Substitutions in a nanobody against a GYD domain-containing protein

Target, a GYD domain-containing protein: MIFVTLMLPRGKGVSAVKYLKELKAPKGIKIRDIFFAFGKYDTMIIFEAPDERTAMNFVMETGFATEYIMETMIVIPAEEITGKPK

Starting nanobody, numbered sequentially along the chain: ELQLVESGGGLVQAGGSLTVSCAASGFTSSINIMGWSRQAPGKERELVAMITSDGRIKYADTVEGRFTISRDNAKNTLYLQMNSLKPEDTAMYYCVAKVLFSRGRHHRAEPYWGQGTQVTVSG

Modelled complex:
């Protein structure tokens, strides 16, 4: 399953850069891409996990020390719904 | 609103022990992870210890074997027992909670901190 996590800063905590430098993908997690963004969210993480529980354990535990709101959603490639090529 | 209040900080001699506490109030049944972070002067905040709602515990390498995190669910209180204290443990200690809000397949993890309690280790 594919997940997207968006990071929104809340306070004076650890920067997204420090969090990302220390981030290690545990068993069952495959990080696909990480983007810095300009706007409300400053980081986007695209990753694979076998299920939502594994995905949320990853997000909650690795992000515990951050002062970020972390919004995570399941995503499906649009071609799987439309049947159209990319 | 979830509120976290730390207490029990103070001045302790090196090699001594101290327990800090965190009282949680508000929507405490929504808390998924609690723990402690600390910030020494001129340094970034760092994780000290965390405990999940199902009882899994993690410590920073720098405190493992010396510190013990525990939680009293009946009192909504988190504890950090600190033994064999060193001058480098001197910091402001913050109680931290992570709350998971879910609506369908969308999940929002929100952090909460208290105001901190100062621990100073001399000698």

All structures and outcomes here are computed rather than measured, so real binding may differ.

1. Q: What does V96Y/Y112L, in the binder's CDR3, do to the starting design? A: Predicted binding is reduced, so the starting design remains the template. Val96 rests against target Phe64, whereas tyrosine meets target Thr66 instead, and Leu112 loses Tyr112's contact with target Arg10. Binder Arg45 also loses its salt bridge to target Glu67. Either substitution could be responsible.

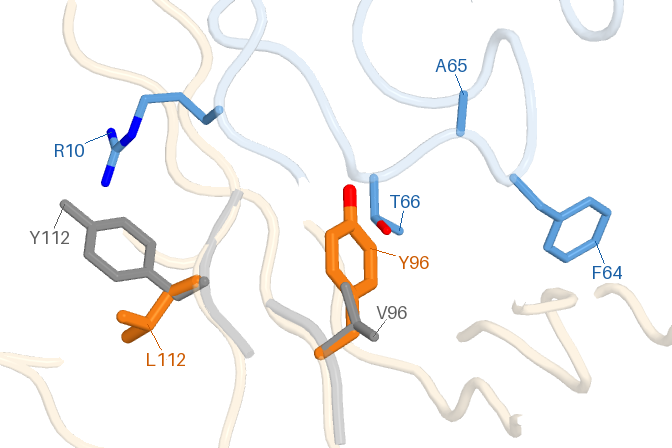
V96Y/Y112L near target Arg10, Phe64 and Thr66, with old side chains gray, new ones orange and target residues blue. The close-ups each come from a single predicted structure, whose polar contacts are dashed; the text counts only contacts that most of the models share.

2. Q: How does K98R/R105G, also in CDR3, compare? A: Predicted binding is about unchanged, and the template stays. Arg98 keeps lysine's contacts with target Gly63 and Phe64 and adds Met60, Thr66 and Tyr68. Gly105 gives up a salt bridge to target Glu52 but forms a backbone hydrogen bond with target Ile74. Gains and losses may cancel.

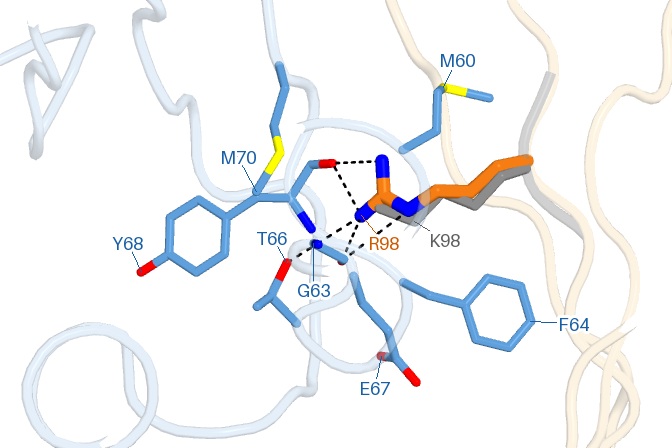
K98R with target Met60, Gly63, Phe64, Thr66 and Tyr68.

3. Q: What follows from N32I/V96F, in CDR1 and CDR3? A: The candidate comes out behind in the prediction. Ile32 touches target Met60 as asparagine does, but Phe96 loses valine's contact with target Phe64. Both aromatic replacements lose this contact, which suggests that a ring fits poorly here.

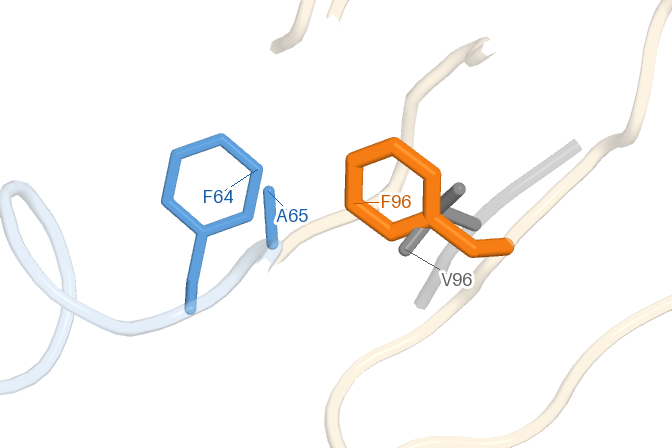
V96F beside target Phe64 and Ala65.

4. Q: How does R56T/R108D/Y112E, in CDR2 and CDR3, fare? A: It is predicted to bind far worse, with no reliable placement on the target. In the template, Arg56 pairs with target Glu61, Arg108 lies against target Ile69 and Glu71, and Tyr112 meets target Arg10. Removing positive charges and adding negative ones plausibly suits those glutamates badly.

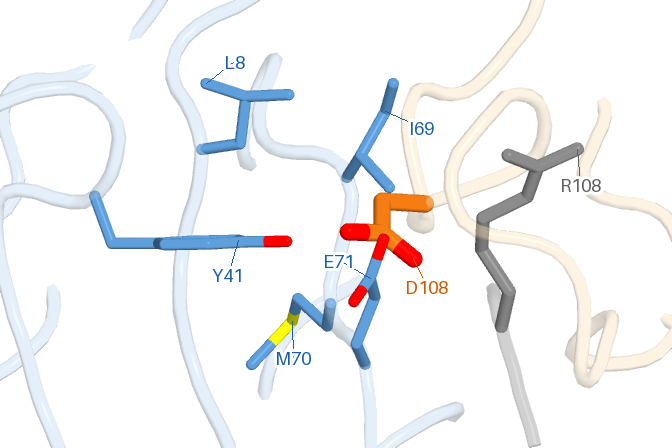
R108D laid onto the template's pose, near target Ile69, Met70 and Glu71.

5. Q: What is the effect of V96L/V99P in CDR3? A: Predicted binding is greatly reduced, and the binding arrangement becomes uncertain. Leucine may crowd the spot where Val96 meets target Phe64. Val99 only grazes target Met60, but proline could distort the loop's backbone.

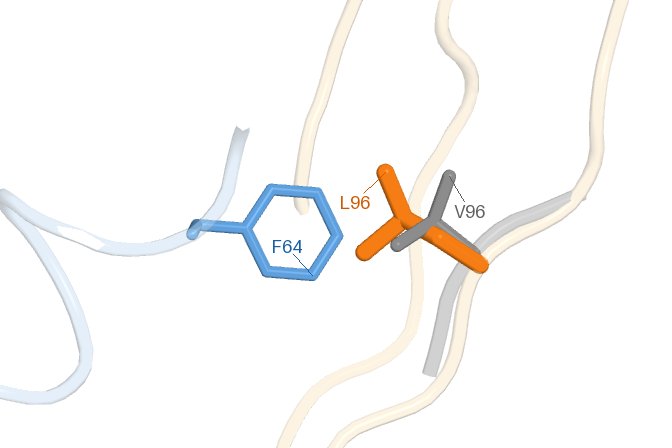
V96L overlaid on the template's pose beside target Phe64.

6. Q: Where does I31Y/L100D, in CDR1 and CDR3, land? A: It comes out ahead in the prediction and becomes the template. Ile31 has no lasting contact, whereas Tyr31 reaches target Arg53 and Met60 and hydrogen-bonds to Asn57. Asp100 touches target Met60 as leucine does, and binder Lys98 gains contacts nearby. The tyrosine's reach may help, but neither substitution is tested alone.

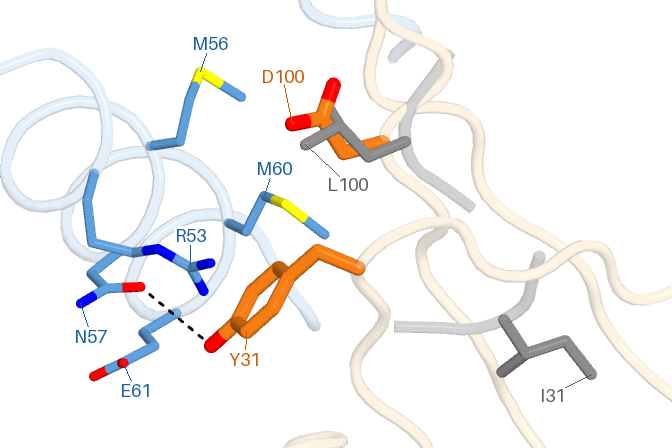
I31Y/L100D with target Arg53, Asn57 and Met60.

7. Q: What happens with Y31E/D54K/R108N, one substitution in each CDR? A: The candidate falls far behind in the prediction and cannot be placed with confidence. It removes the ring lying against target Arg53 and Met60, along with Arg108's salt bridge to target Glu71. Lys54 may also bring an unwelcome positive charge near target Arg53.

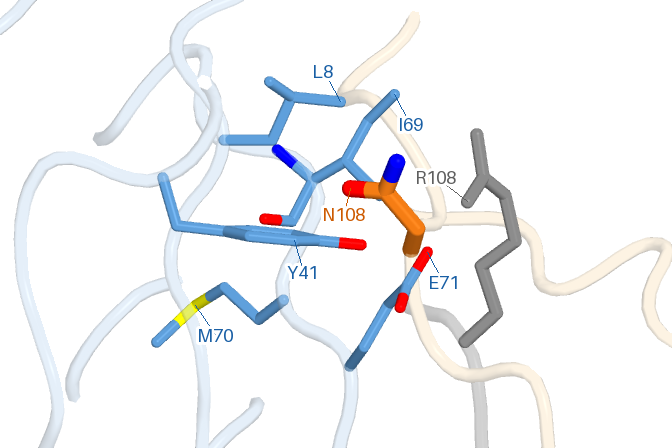
R108N laid onto the template's pose, near target Ile69 and Glu71.

8. Q: How does Y31F/R105Y/A109I, in CDR1 and CDR3, perform? A: Predicted binding is much reduced. Phe31 lacks the hydroxyl for bonding to target Asn57, and Tyr105 loses the salt bridge to target Glu52. Ile109 keeps alanine's backbone bond to target Met70 and adds contacts with Met56, Val59 and Met60, yet binder Lys98 loses several of its own. The extra bulk may displace that neighbor.

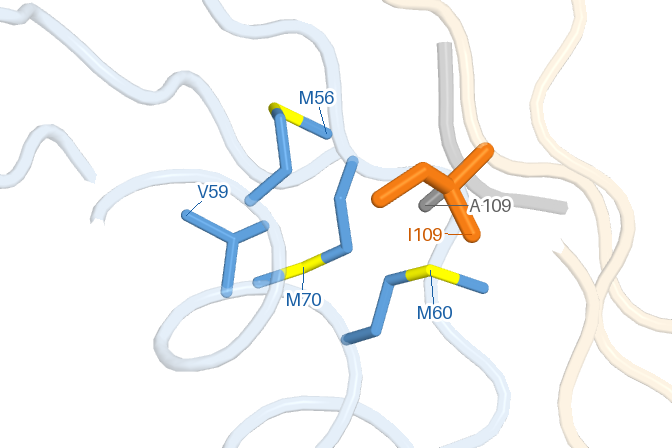
A109I among target Met56, Val59, Met60 and Met70.

9. Q: What comes of G35V/R108W/E110W, in CDR1 and CDR3? A: It is predicted to bind far worse, and no dependable complex emerges. The tryptophans cannot replace the salt bridges from Arg108 to target Glu71 and from Glu110 to target Arg10. Val35 also adds bulk near target Phe64, where space may be short.

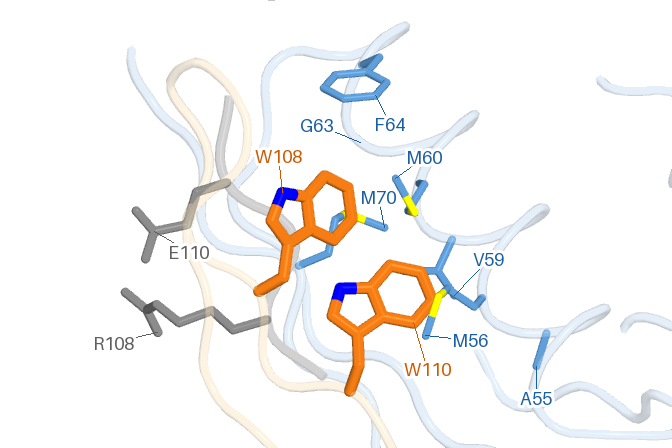
R108W/E110W shown with target Met56, Met60, Phe64 and Met70.

10. Q: How does R56K/K98M/R105G/H106Y, in CDR2 and CDR3, compare? A: It comes out about level in the prediction and is not kept. Lys56 preserves the salt bridge to target Glu61, which binder Lys58 now joins. Met98 loses lysine's hydrogen bonds but still covers target Met60, Gly63 and Phe64. Gly105 drops the pairing with target Glu52, while Tyr106 hydrogen-bonds to target Glu71, perhaps compensating.

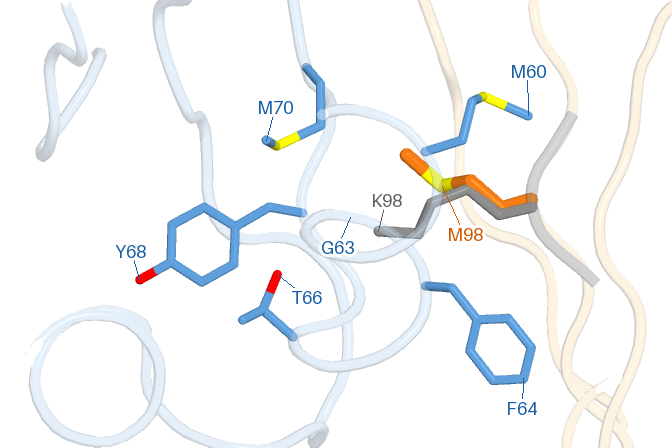
K98M with target Met60, Gly63, Phe64 and Met70.

11. Q: What does Y31Q/N32Q/I33L/H106A, mostly in CDR1, do? A: Predicted binding is sharply reduced. Neither glutamine holds onto the target, so Tyr31's contacts vanish. Leu33 keeps target Met60 and Phe64 but loses Glu61, and in CDR3 Ala106 gives up histidine's contacts with target Glu71 and Met73. The losses probably add up.

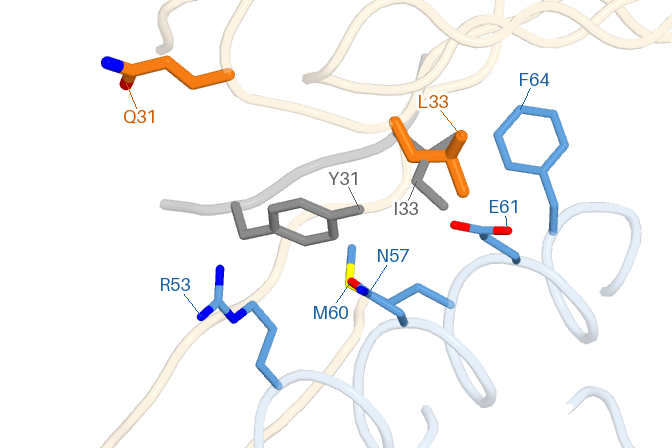
Y31Q/I33L near target Asn57, Met60, Glu61 and Phe64.

12. Q: How does A97L/K98Q/R103S in CDR3 fare? A: Predicted binding is improved, making this the template. Gln98 stays against target Met60, Gly63 and Phe64, but of lysine's hydrogen bonds it keeps only the one to the target's Tyr68 backbone. Position 97 still just brushes the target, and 103 stays clear. Framework Arg45 and Leu47 gain contacts around target Gly13, Val14 and Ala65, while binder Arg105 releases target Glu52. A small shift in seating may explain the gain, though no single substitution can be credited.

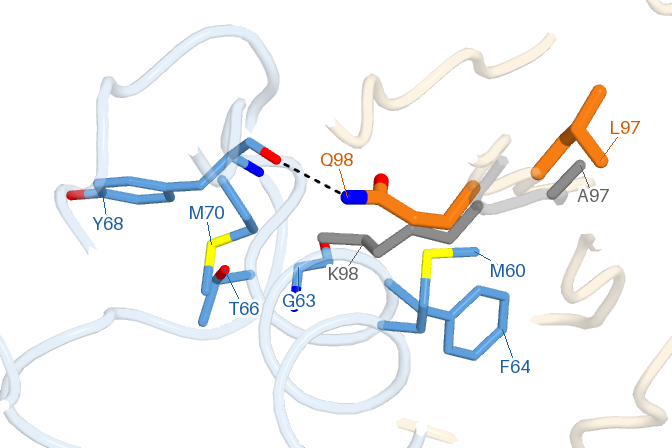
A97L/K98Q with target Met60, Gly63, Phe64 and Tyr68.

13. Q: What follows from M50I/P111A, in CDR2 and CDR3? A: The prediction puts this candidate far behind. Ile50 keeps target Phe64 but loses Glu61. Pro111 nestles among target Arg10, Glu67, Tyr68 and Ile69, whereas alanine scarcely reaches Arg10. The newly gained framework contacts also disappear. Proline's ring may both fill this site and hold the loop's shape.

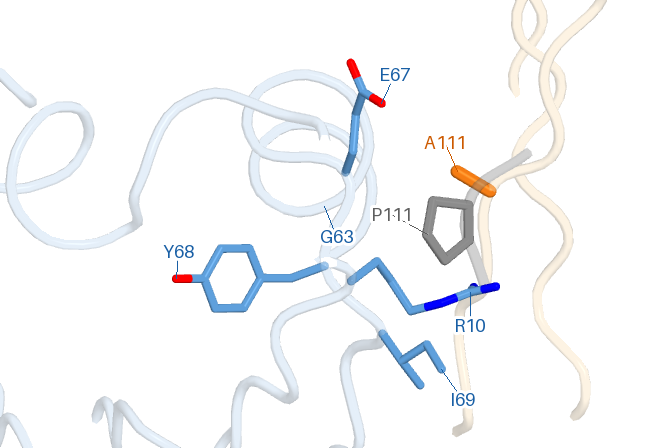
P111A with target Arg10, Glu67, Tyr68 and Ile69.

14. Q: What is the effect of N32L/D100N, in CDR1 and CDR3? A: It is predicted to bind worse. Position 32 still skims target Met60 and position 100 still rests on it, so the local contacts do not explain the result. Farther away, binder Leu47 and Trp113 lose target Val14 and Glu67, respectively.

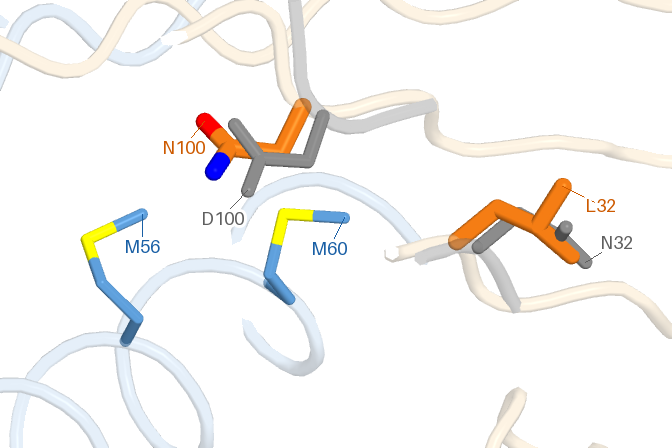
N32L/D100N beside target Met56 and Met60.

15. Q: Where does R56I/D100S/R105W/P111L, in CDR2 and CDR3, land? A: It comes out far behind in the prediction. Ile56 cannot form the salt bridge to target Glu61, and Leu111 meets target Phe64 and Glu67 but leaves Arg10, Tyr68 and Ile69. Framework Glu44 also parts from target Lys18. Ser100 retains target Met60 and Trp105 gains target Glu52 and Ile74, apparently too little to compensate.

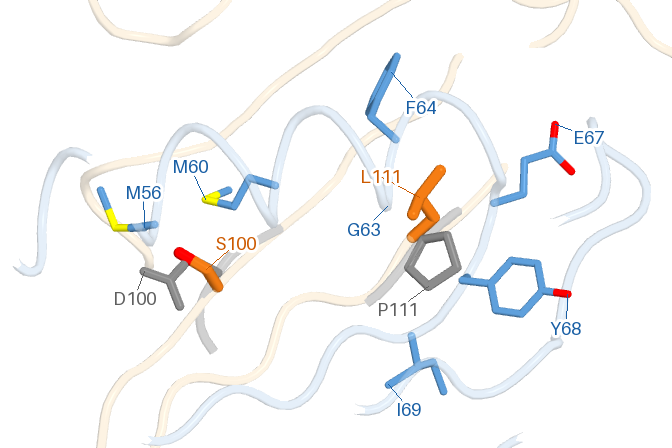
D100S/P111L with target Met60, Phe64, Glu67 and Ile69.

16. Q: What happens with T28I/Q98L/R105G, in CDR1 and CDR3? A: Predicted binding is reduced. Positions 28 and 105 have little or no target contact before or after. Leu98 covers the same residues as glutamine but cannot hydrogen-bond to target Tyr68, and framework contacts with target Gly13, Val14 and Ala65 are lost. Met98 also lacks that bond in candidate 10 without a net cost, so side-chain shape may matter too.

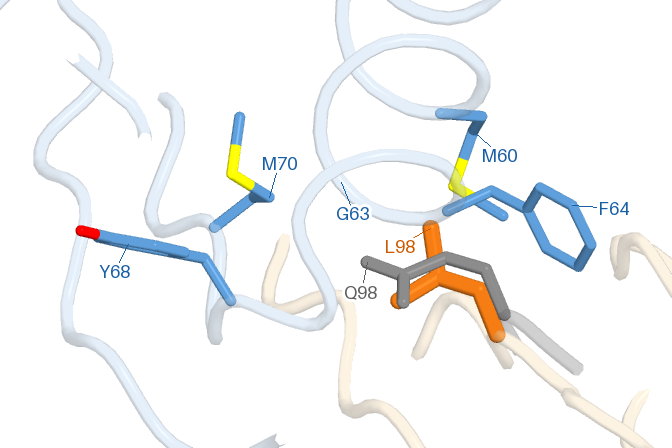
Q98L with target Met60, Gly63, Phe64 and Tyr68.

17. Q: How does I33L/R56I/K58T, in CDR1 and CDR2, perform? A: The candidate is predicted to bind much worse. Leu33 retains target Met60, Glu61 and Phe64, but Ile56 and Thr58 lose the salt bridges that arginine and lysine make to target Glu61. Stripping that glutamate of its positive partners is the likeliest cause.

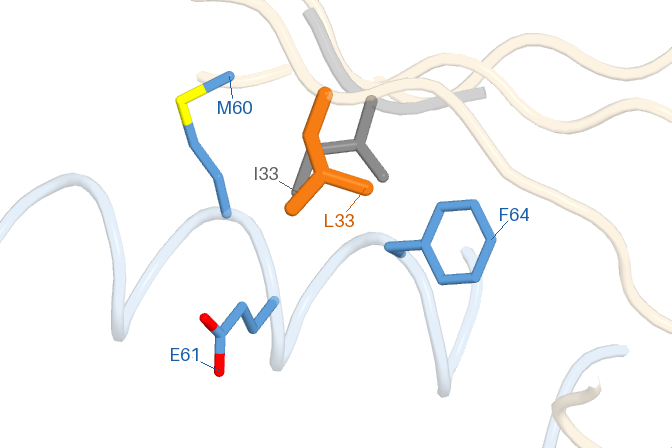
I33L beside target Met60, Glu61 and Phe64.

18. Q: What comes of Y31F/Q98R/R108K/P111A, in CDR1 and CDR3? A: Predicted binding is greatly reduced. Arg98 adds hydrogen bonds to target Gly63 and Thr66, but Phe31 loses the one to target Asn57, and Lys108 misses target Glu71 despite keeping its charge. Ala111 again forfeits proline's contacts. Every candidate replacing Pro111 falls far behind, which implicates it without isolating it.

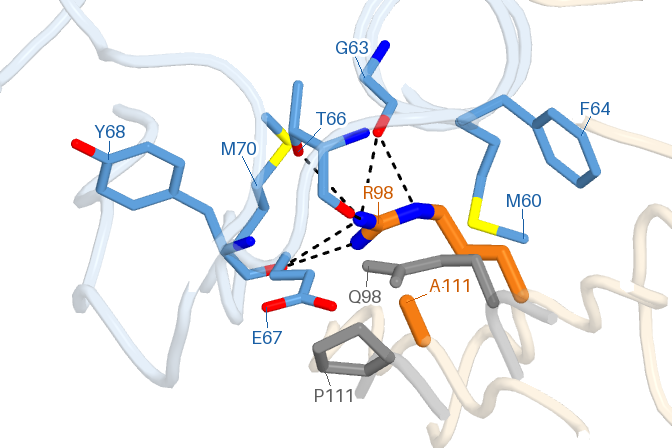
Q98R/P111A with target Gly63, Phe64, Thr66, Glu67 and Tyr68.

19. Q: How does S30R/Y31S/F101L/E110D, in CDR1 and CDR3, compare? A: It is predicted to bind better and becomes the template. Positions 30 and 101 make no stable target contact before or after. Asp110 settles against target Ile69, which glutamate only grazes, while Ser31 loses the hydrogen bond to target Asn57 and most contact with Met60. These contacts do not readily explain the gain, but they show that Tyr31 is dispensable in this setting.

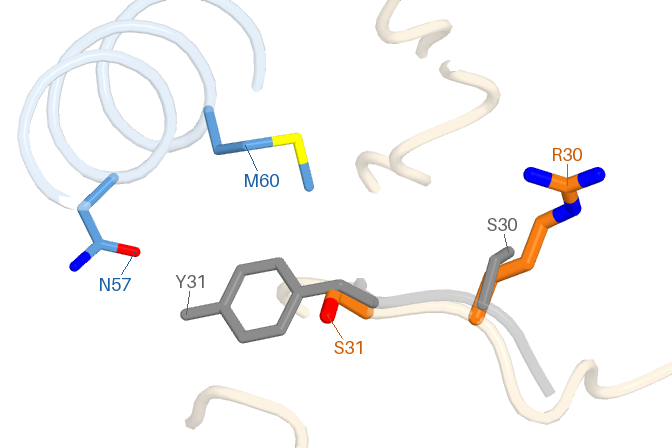
S30R/Y31S near target Asn57 and Met60.

Candidate 19 is the best design overall. It carries S30R/I31S/A97L/K98Q/L100D/F101L/R103S/E110D relative to the start and is predicted to bind far better, with a confidently modelled interface.

Final nanobody: ELQLVESGGGLVQAGGSLTVSCAASGFTSRSNIMGWSRQAPGKERELVAMITSDGRIKYADTVEGRFTISRDNAKNTLYLQMNSLKPEDTAMYYCVLQVDLSSGRHHRADPYWGQGTQVTVSG

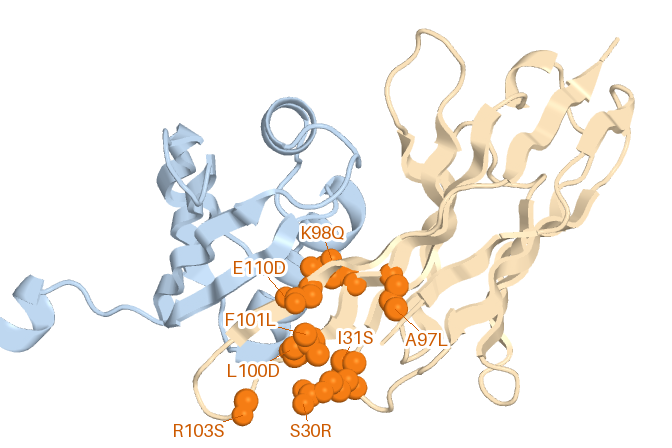
The final complex, with the target pale blue, the binder pale orange and side chains that differ from the start as orange spheres.

The predictions favor a binder that covers target Met60 and Phe64 with nonpolar side chains, here Ile33, Leu47, Met50 and a compact Val96. Beside them, Gln98 combines close contact with a hydrogen bond to the target's backbone. Along CDR3, they favor His107 and Ala109 bonding backbone to backbone with target Thr72 and Met70, and Pro111 seated among target Arg10, Glu67, Tyr68 and Ile69. Complementary charges surround this core: positive side chains at binder positions 56 and 58 for target Glu61, Arg108 for target Glu71, Arg45 for target Glu67, and Glu44 for target Lys18.

The predictions disfavor extra bulk at binder positions 96 and 109, loss of positive charge at 56 and 58, and replacement of Arg108 or Pro111, although each is tested only alongside other substitutions. Binder positions 31 and 105 appear more adaptable, and added contacts alone do not guarantee better predicted binding.